Scientist: The target is a C2H2-type domain-containing protein from Nitrosopumilus.
Target sequence: MKNKISQVLIQTKFKKIAGVLAHFSLDHSSVEPESFCALGVLYHNTGKMSSKNNWEELDVRGDFKMLHENYGITREQYRKLYNCPACDKSEFGLNEFLIHLNDFHDPKTRLEGVIPFTFKEIGQILEKEGL
Starting binder sequence: QYARARLSVRDGGRTYVKMEVIKPGVTPEEIRAQLRALKAKYKAKDLAELVLALAAKPEDARRHGVLVSRDSPEEARREAEREGLPFAIAIRED

Folding the sequences together gives this model.
Amino acid sequence: MKNKISQVLIQTKFKKIAGVLAHFSLDHSSVEPESFCALGVLYHNTGKMSSKNNWEELDVRGDFKMLHENYGITREQYRKLYNCPACDKSEFGLNEFLIHLNDFHDPKTRLEGVIPFTFKEIGQILEKEGL
Amino acid sequence: QYARARLSVRDGGRTYVKMEVIKPGVTPEEIRAQLRALKAKYKAKDLAELVLALAAKPEDARRHGVLVSRDSPEEARREAEREGLPFAIAIRED
């Protein structure tokens, strides 16, 4: 049985970051990121990102394959147009929706009127969409 | 349209954000080959070391297709795109 992407985000304890999949610190770990965006958490949860090279070789054009193979996301779900519940931005494909919910609604966003989201809140939004 | 693969590295009081300028017709394999060549040129064992080595020598990085900038990541990306460079590194002081 495959976990839903919503449940992965609701349950994660990883630190959230905007603008990148994964953030590396040179202090003590040469191979493990210390924080992720929402999509980065989903990649990490696959159990297939155990080496630094795996992270370095990612390309956005592979995101559907990852979501399909590991979470059962269908082509229909991926191409569906989603609307943000907290702003007037709309008609996101799933990839862009994940990026929008993470990056635009980040605590470091200083735009007036922007409501920040935690990973749990992003997961709850996805859960309402059946994801 | 598609999320671009981006990584950041913190070292001391600076954060370095690496960006790829995606061009029509350039395959993921070509991008990975360019990165491997850069790592070999700069004797970097991984992307973090490469990013730091490129940032230390901006003029040399530019000759090898990497714009090093202290502008915002989006401004750095636009400048690299305008100049036809496949990569950009934005540097932020903490």
Every rise or fall in binding discussed here is read from the interface score a structure prediction model gives each variant; the structures are computed as well, and nothing has been measured.

Scientist: The first design changes serine 8 to tyrosine, in the binder's first strand. How does it compare with the starting sequence?

Colleague: Computed binding goes down, so the starting sequence stays the parent. The contacts can't say why: the model settles on no reliable docked arrangement for either version. All we can state is that a small polar side chain gives way to a large aromatic one, and the prediction disfavors it.

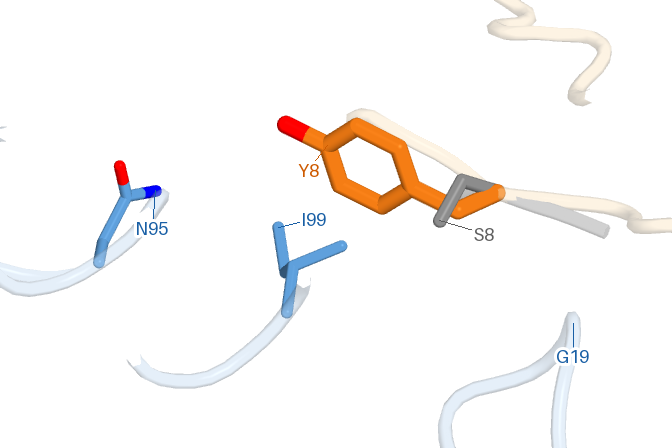
Serine 8 to tyrosine, with the old side chain gray, the new one orange and the target's Gly19, Asn95 and Ile99 blue; the old binder is laid onto the new pose. Throughout, dashed lines are the polar contacts of just the one model drawn; the description keeps to bonds found in a majority of the models.

Scientist: Next come two mutations together: glutamine 1 to isoleucine, in the loop at the start of the chain, and leucine 52 to phenylalanine, in the second helix. What happens?

Colleague: The pair is inferior to the parent by the score, and neither mutation is kept. Again there is no dependable pose before or after, so no contact accounts for the drop. With both changed at once, we can't tell which one costs more.

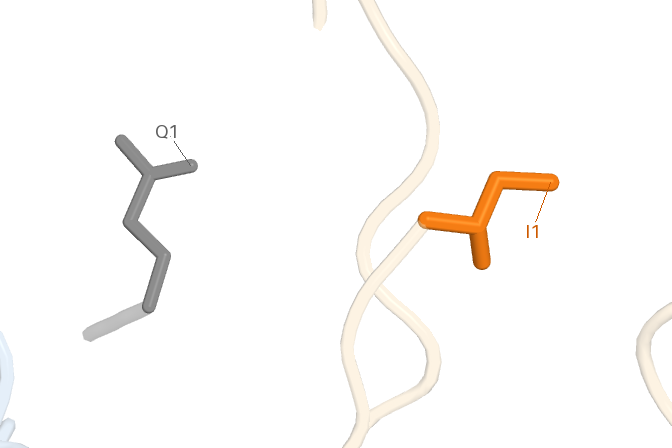
Glutamine 1 to isoleucine, with the old binder laid onto the new pose; no target residue is close enough to be drawn.

Scientist: And leucine 7 to methionine, in the first strand?

Colleague: Computed binding hardly moves, and the parent is unchanged. Leucine and methionine are both nonpolar and similar in size, which may be why the swap makes so little difference. That remains a guess, since the docking is still unsettled in both.

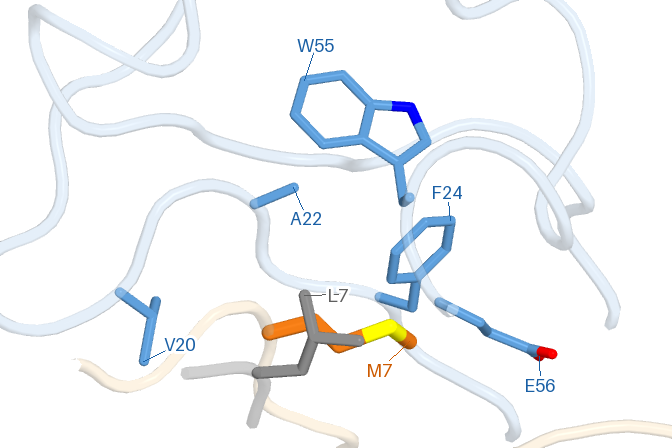
Leucine 7 to methionine, with the target's Val20, Ala22, Phe24, Trp55 and Glu56.

Scientist: Now alanine 48 to valine, in the second helix. Does that side chain matter?

Colleague: It is predicted to strengthen binding, and valine 48 is carried forward in a new parent. The starting design has no settled pose, but here the model places Val48 against the target's Phe24 and Leu26. Valine is a little larger than alanine and just as nonpolar, so it probably offers those two greasy residues more surface.

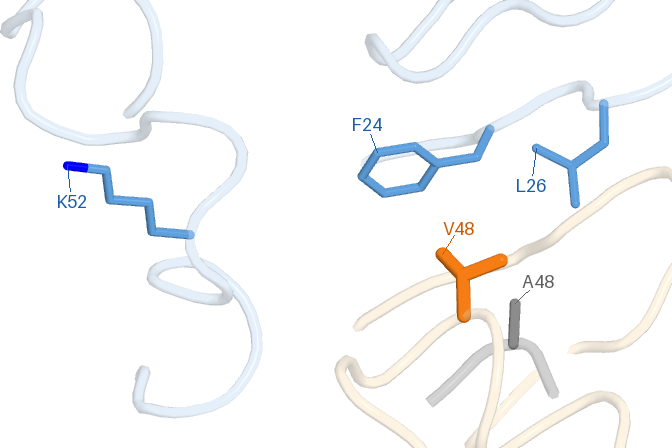
Alanine 48 to valine, with the target's Phe24, Leu26 and Lys52.

Scientist: With a docked parent we can compare contacts. What does lysine 39 to glycine do, in the first helix?

Colleague: Computed binding falls sharply, so lysine stays. In the parent, Lys39 lies against the target's Glu56 and forms a salt bridge with it. Glycine has no side chain to do either, and the confident pose disappears. Losing a positive charge opposite Glu56 is the likely reason.

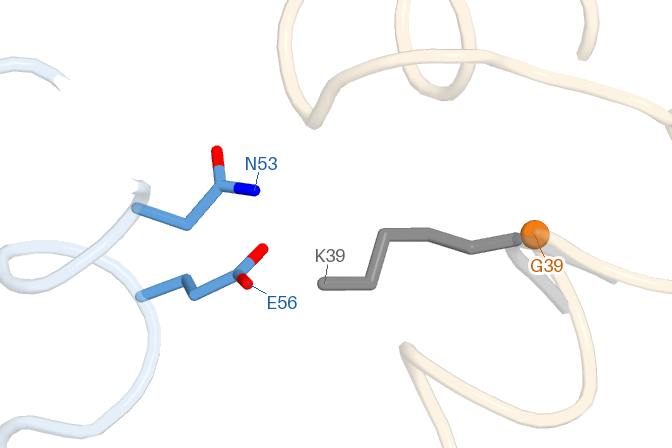
Lysine 39 to glycine, with the target's Asn53 and Glu56; the variant is laid onto the earlier design's pose.

Scientist: Arginine 4 to leucine is next, in the loop leading into the first strand. Which way does it go?

Colleague: It is far inferior to the parent by the score, and arginine is retained. Arg4 sits against Val60 and Ile99 of the target while pairing its charge with Asp63. Leucine could still offer a nonpolar surface, but it can't form the salt bridge, and the model no longer finds a pose it trusts. The missing charge is a reasonable suspect.

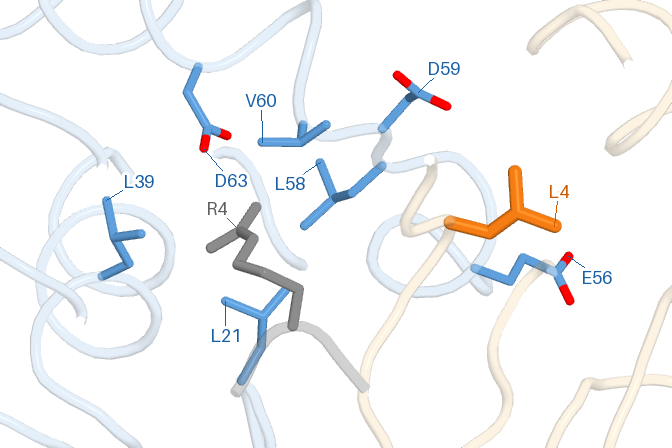
Arginine 4 to leucine, with the target's Leu21, Leu39, Glu56, Leu58, Asp59, Val60 and Asp63; the variant is laid onto the earlier design's pose.

Scientist: One residue along in the same loop, alanine 5 becomes phenylalanine. What is the result?

Colleague: This mutation is predicted to weaken binding, so alanine stays. Ala5 touches the target's Val20, and its backbone hydrogen-bonds with the backbones of Gly19 and Leu21. With phenylalanine, none of this survives in a reliable pose. The side chain is much bulkier, and there may be no room for it where the two chains run so close.

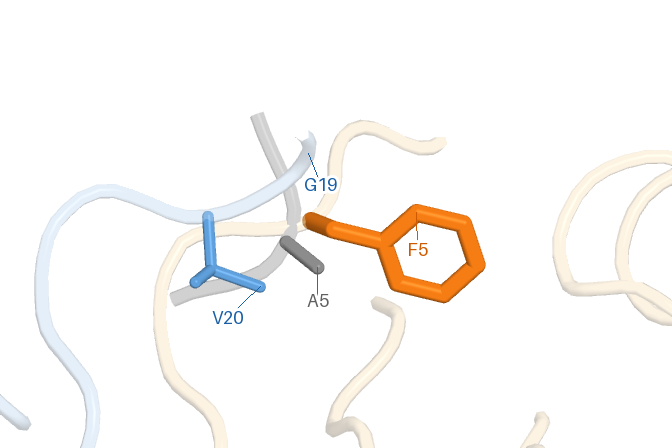
Alanine 5 to phenylalanine, with the target's Gly19 and Val20.

Scientist: Arginine 10 to lysine keeps the positive charge. Is that enough in the first strand?

Colleague: Not by the prediction: computed binding goes down, and the parent keeps arginine. Lys10 preserves the backbone hydrogen bonds with the target's Phe24 and Leu26 and still rests on Ser25. What goes missing is the salt bridge to Asp27. Elsewhere, binder Tyr2 gains contact with Ile99, while Arg4 loses its own contact there and Arg6 loses a backbone hydrogen bond with Ala22. The lost salt bridge probably contributes, so a positive charge alone doesn't seem to suffice here.

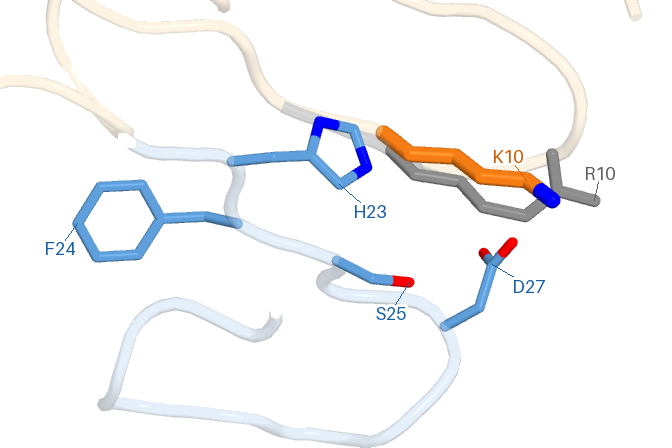
Arginine 10 to lysine, with the target's His23, Phe24, Ser25 and Asp27.

Scientist: Another pair: alanine 3 to leucine and alanine 5 to leucine, both in the opening loop. How do they fare?

Colleague: The double mutant is inferior by the score, and both alanines remain. Ala3 only grazes the target's Asp103, whereas Ala5 has the backbone hydrogen bonds with Gly19 and Leu21 and the contact with Val20. No confident arrangement is left afterwards. Extra bulk at position 5 would fit with the phenylalanine result, but this design doesn't separate the two mutations.

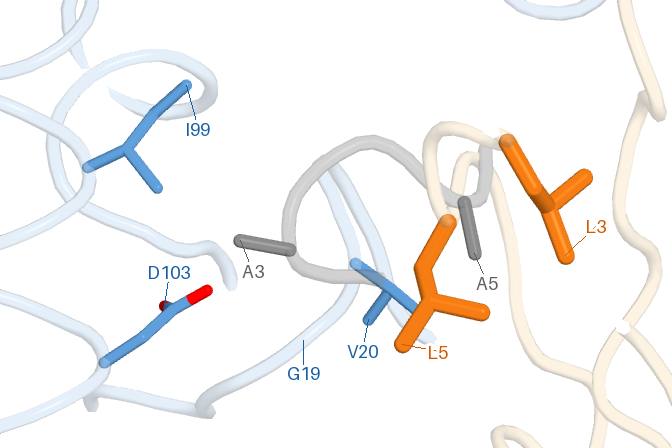
Alanine 3 to leucine and alanine 5 to leucine, with the target's Gly19, Val20, Ile99 and Asp103.

Scientist: Back to the first strand, with serine 8 to leucine. What does the model make of it?

Colleague: It is predicted to weaken binding by a large margin, so serine is kept. We can now see what Ser8 does: it touches Val20, its backbone bonds with those of Ala22 and Phe24, and its side chain hydrogen-bonds to His23, all on the target. The leucine version has no trustworthy pose. Tyrosine also lowered the score here, so size looks like the common problem; leucine can't replace the side-chain hydrogen bond either.

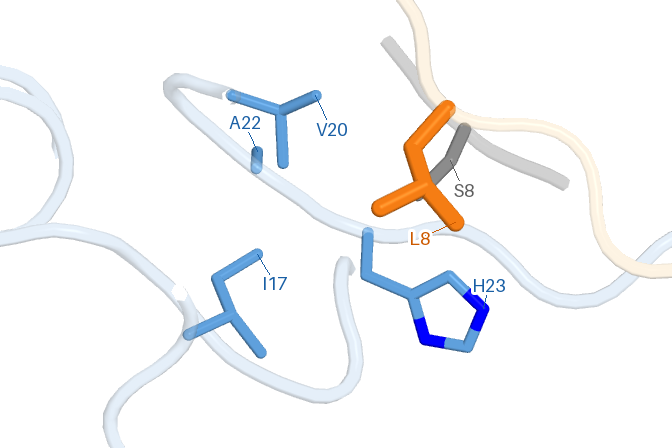
Serine 8 to leucine, with the target's Ile17, Val20, Ala22 and His23.

Scientist: Now arginine 4 to lysine together with leucine 52 to tyrosine, one in the opening loop and one in the second helix?

Colleague: Computed binding drops a long way, and neither mutation is adopted. In the parent, Arg4 bridges to Asp63 and lies along Val60 and Ile99, while Leu52 has only a slight contact with the target's Leu26. The variant loses its confident pose. Arg4 has more to lose, but lysine keeps the charge, so charge alone wouldn't explain the fall, and the blame can't be divided between the two.

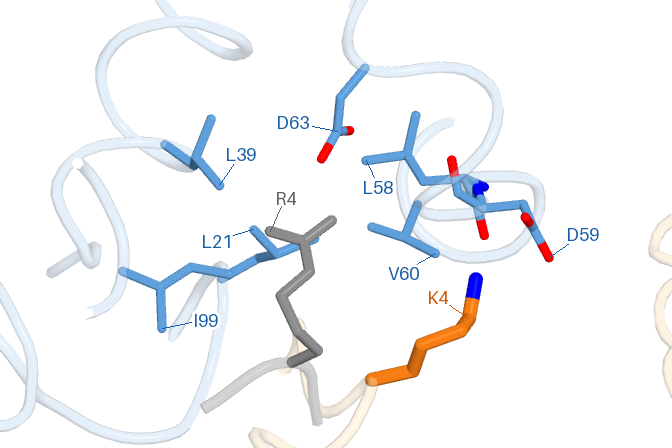
Arginine 4 to lysine, with the target's Leu21, Leu39, Leu58, Asp59, Val60, Asp63 and Ile99; the variant is laid onto the earlier design's pose.

Scientist: Arginine 6 to valine and leucine 7 to asparagine come as neighbors, where the loop meets the first strand. What follows?

Colleague: A steep predicted loss, so the parent stands. Arg6 bonds through its backbone to Leu21 and Ala22, reaches the backbone of Leu58 with its side chain, and lies against Leu58 and Asp59. Leu7 sits among Ala22, Phe24 and Trp55. No reliable pose remains. Polar asparagine looks ill-suited to those mostly nonpolar target neighbors, though the pair doesn't prove that it causes the loss.

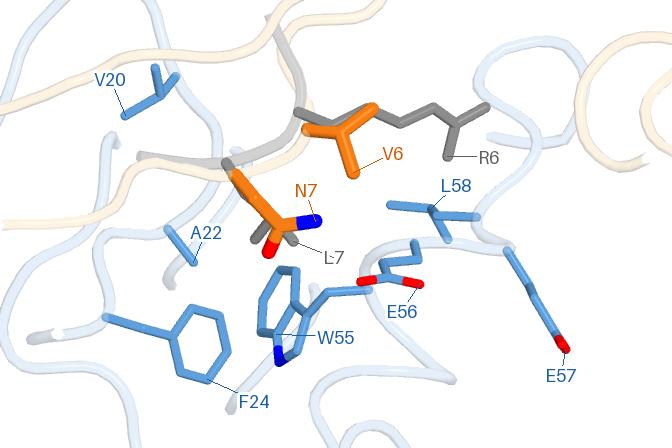
Arginine 6 to valine and leucine 7 to asparagine, with the target's Val20, Ala22, Phe24, Trp55, Glu56, Glu57 and Leu58.

Scientist: Consider alanine 3 to asparagine, in the opening loop, with lysine 18 to leucine, in the second strand. Does the pair change much?

Colleague: Yes, computed binding goes up strongly, and both mutations join valine 48 in a new parent. Oddly, neither new side chain has a lasting contact with the target, and Lys18 had none before. The gains are elsewhere: binder Arg32 now meets Glu56, Arg36 forms a salt bridge with Glu57, and Leu47 reaches Trp55. Arg6 gives up its backbone bond with Ala22 and its contact with Leu58, and Leu7 leaves Ala22. How the two mutations produce this isn't visible in the contacts, nor is each one's share.

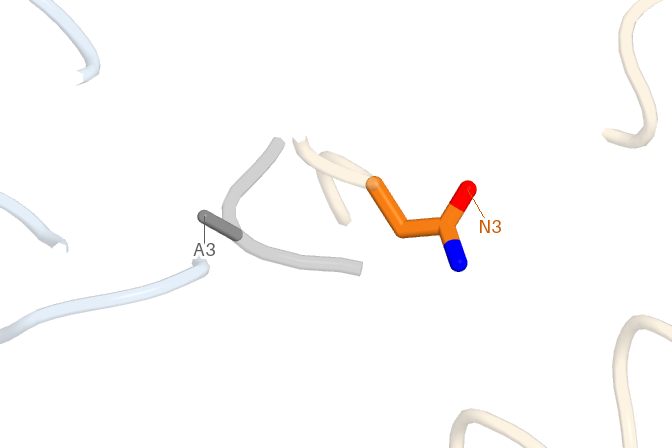
Alanine 3 to asparagine, with the old binder laid onto the new pose; no target residue is close enough to be drawn.

Scientist: Proline 28 to glutamine, in the first helix, swaps a nonpolar residue for a polar one. What does that bring?

Colleague: By the score it is inferior to the new parent, so proline remains. Locally it looks like a gain: Gln28 still touches the target's Asp59 and adds a side-chain hydrogen bond to the backbone of Leu58. But the whole pose shifts. Backbone bonds from Arg6 to Leu21, Ser8 to Ala22 and Arg10 to Phe24 are lost, against a new one from Arg4 to Leu21 and new contacts from Tyr2 to Gly19 and Arg6 to Val20. The broken strand pairing probably outweighs the local gain.

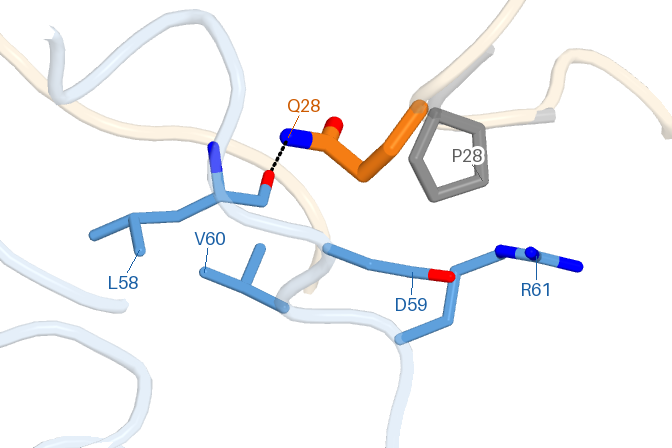
Proline 28 to glutamine, with the target's Leu58, Asp59, Val60 and Arg61; the old binder is laid onto the new pose.

Scientist: Arginine 4 is tried again, this time as glycine. What is its role in the current parent, and what happens without it?

Colleague: Computed binding falls steeply, and arginine stays. Arg4 now pairs with the target's Asp103 instead of Asp63, and touches Cys37, Val60 and Ile99. Gly4 holds on to nothing steadily. The pose moves: Tyr2 reaches Val60 and Ser8 meets His23, but Lys39 loses contact with Glu56. Glycine offers neither charge nor reach, which fits the size of the drop.

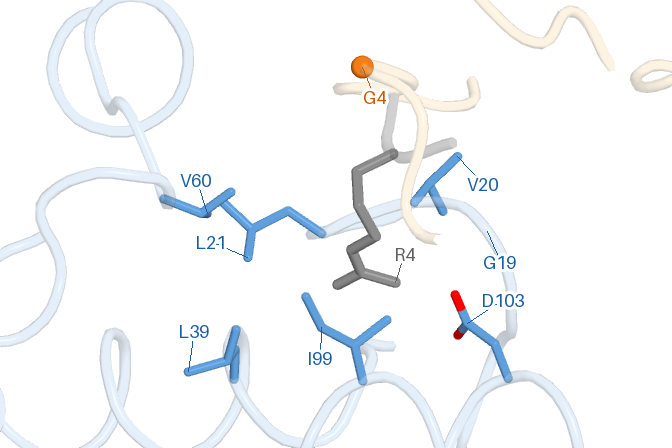
Arginine 4 to glycine, with the target's Gly19, Val20, Leu21, Leu39, Val60, Ile99 and Asp103.

Scientist: Glutamate 20 to phenylalanine, in the second strand, puts an aromatic near the target. Does that help?

Colleague: No, it is predicted to weaken binding severely, and glutamate is kept. Glu20 lies against the target's Val60, so a nonpolar ring might seem a natural partner. Instead the confident pose is lost. Phenylalanine may simply be too large for the spot, but the contacts don't establish that.

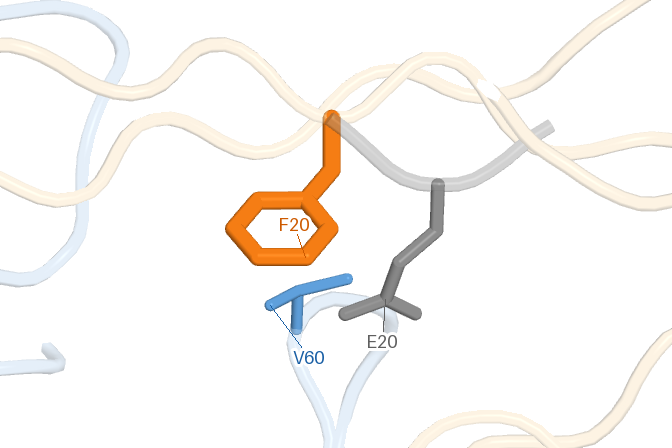
Glutamate 20 to phenylalanine, with the target's Val60; the variant is laid onto the earlier design's pose.

Scientist: Position 5 returns, with alanine to glycine. What does removing the last bit of side chain do?

Colleague: The glycine version is superior by the score and becomes the parent, alongside asparagine 3, leucine 18 and valine 48. Ala5 had a backbone hydrogen bond with the target's Gly19; Gly5 keeps it and adds one with Leu21. Arg32 loses its contact with Glu56. Phenylalanine lowered the score here, as did leucine in a pair, so the smallest residue seems to suit this tight stretch best.

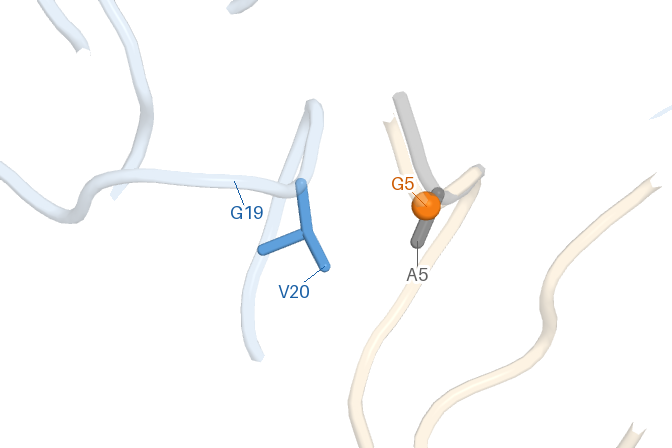
Alanine 5 to glycine, with the target's Gly19 and Val20.

Scientist: Then asparagine 3 to lysine with aspartate 46 to glutamate, the second in a loop just ahead of the second helix?

Colleague: Computed binding plunges, and both mutations are dropped. Asn3 has only slight contact with Gly19 and Asp103, and Lys3 keeps none. Glu46 still rests against the target's Lys52, as Asp46 did. The damage shows up in neighbors: Arg4 loses its salt bridge with Asp103, and Arg6 loses Val60 and its side-chain hydrogen bond to the backbone of Trp55. Ser8 meets His23 and Arg10 bridges to the target's Glu34, which isn't enough to compensate. An added positive charge beside Arg4 might be disruptive, but the pair leaves that open.

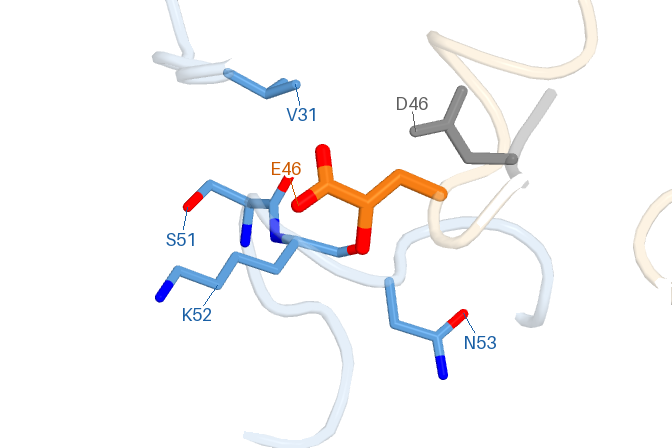
Aspartate 46 to glutamate, with the target's Val31, Ser51, Lys52 and Asn53.

Scientist: Arginine 6 to proline removes a charged side chain with several contacts. Does the interface tolerate it?

Colleague: It does better than that: computed binding goes up, and proline 6 is carried forward. Arg6 used its side chain to hydrogen-bond to the backbones of Trp55 and Leu58, and those bonds go. Pro6 still touches Val60, and its backbone bonds with Ala22 as well as Leu21. Arg4 also gains contact with the target's Arg61. A compact nonpolar residue appears to suit the place beside Val60. Valine failed here only in company with asparagine 7, so that result doesn't contradict this one.

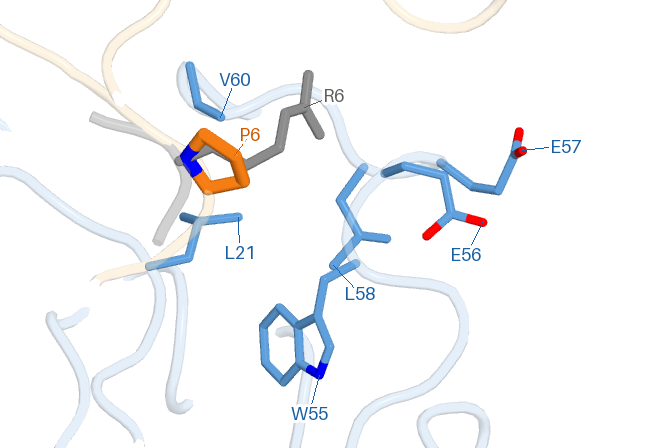
Arginine 6 to proline, with the target's Leu21, Trp55, Glu56, Glu57, Leu58 and Val60.

Scientist: So where does the series finish?

Colleague: That was the last design, and it is the best of them, with computed binding far above the starting sequence and a confident predicted interface. It carries asparagine 3, glycine 5, proline 6, leucine 18 and valine 48.
Final binder sequence: QYNRGPLSVRDGGRTYVLMEVIKPGVTPEEIRAQLRALKAKYKAKDLVELVLALAAKPEDARRHGVLVSRDSPEEARREAEREGLPFAIAIRED

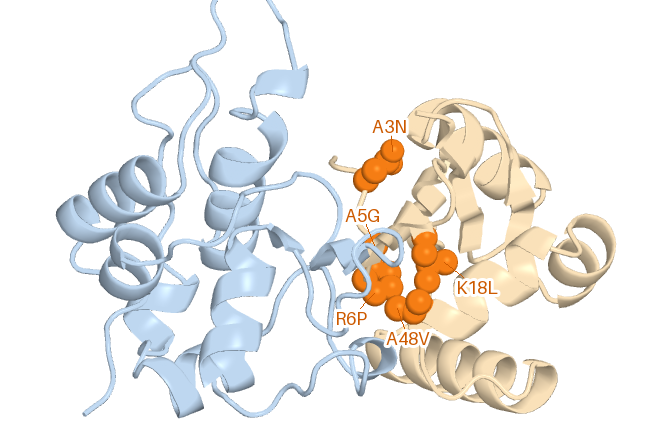
The whole final complex, with the target pale blue, the binder pale orange and the side chains that differ from the start shown as orange spheres.

Scientist: What, then, does this target want from a binder?

Colleague: The predictions favor a close-fitting edge first. Binder residues 5 to 10 run beside target residues 19 to 26, joined by backbone hydrogen bonds. Keep position 5 tiny, ideally glycine, and position 8 a serine, which also reaches His23; larger residues lowered the score at both. Proline works at 6. Position 7 wants a nonpolar side chain against Phe24: methionine was about neutral, though judged before the pose was settled, and asparagine failed only as part of a pair.

Scientist: And the charges?

Colleague: They need matching partners. Arginine is favored at 4, where it pairs with Asp103 and lies along Val60 and Ile99; leucine and glycine cost a lot, and lysine did too, though alongside another mutation. Arginine is also preferred at 10, facing Asp27, where lysine fell short. Lys39 answers Glu56, and removing it was costly. Arg36 pairs with Glu57 in the final model, but was never varied.

Scientist: What about the greasy contacts?

Colleague: Valine at 48 suits Phe24 and Leu26. Leu47 against Trp55, and Tyr2 among Ile99, His100 and Phe104, look useful but are untested. Asparagine 3 and leucine 18 helped as a pair, for reasons the contacts don't show.

Scientist: And what should be avoided?

Colleague: Bulk at 5 and 8, phenylalanine at 20, the loss of charge at 4 or 39, and glutamine at 28, whose extra hydrogen bond came with a shifted pose. Lysine at 3 is doubtful, since it was only tried with another mutation. One open question is binder Asp11, which sits near the target's Asp27 with the same charge; no design tests it. All of this is what the predictions favor, and whether any of these designs really binds is still unknown.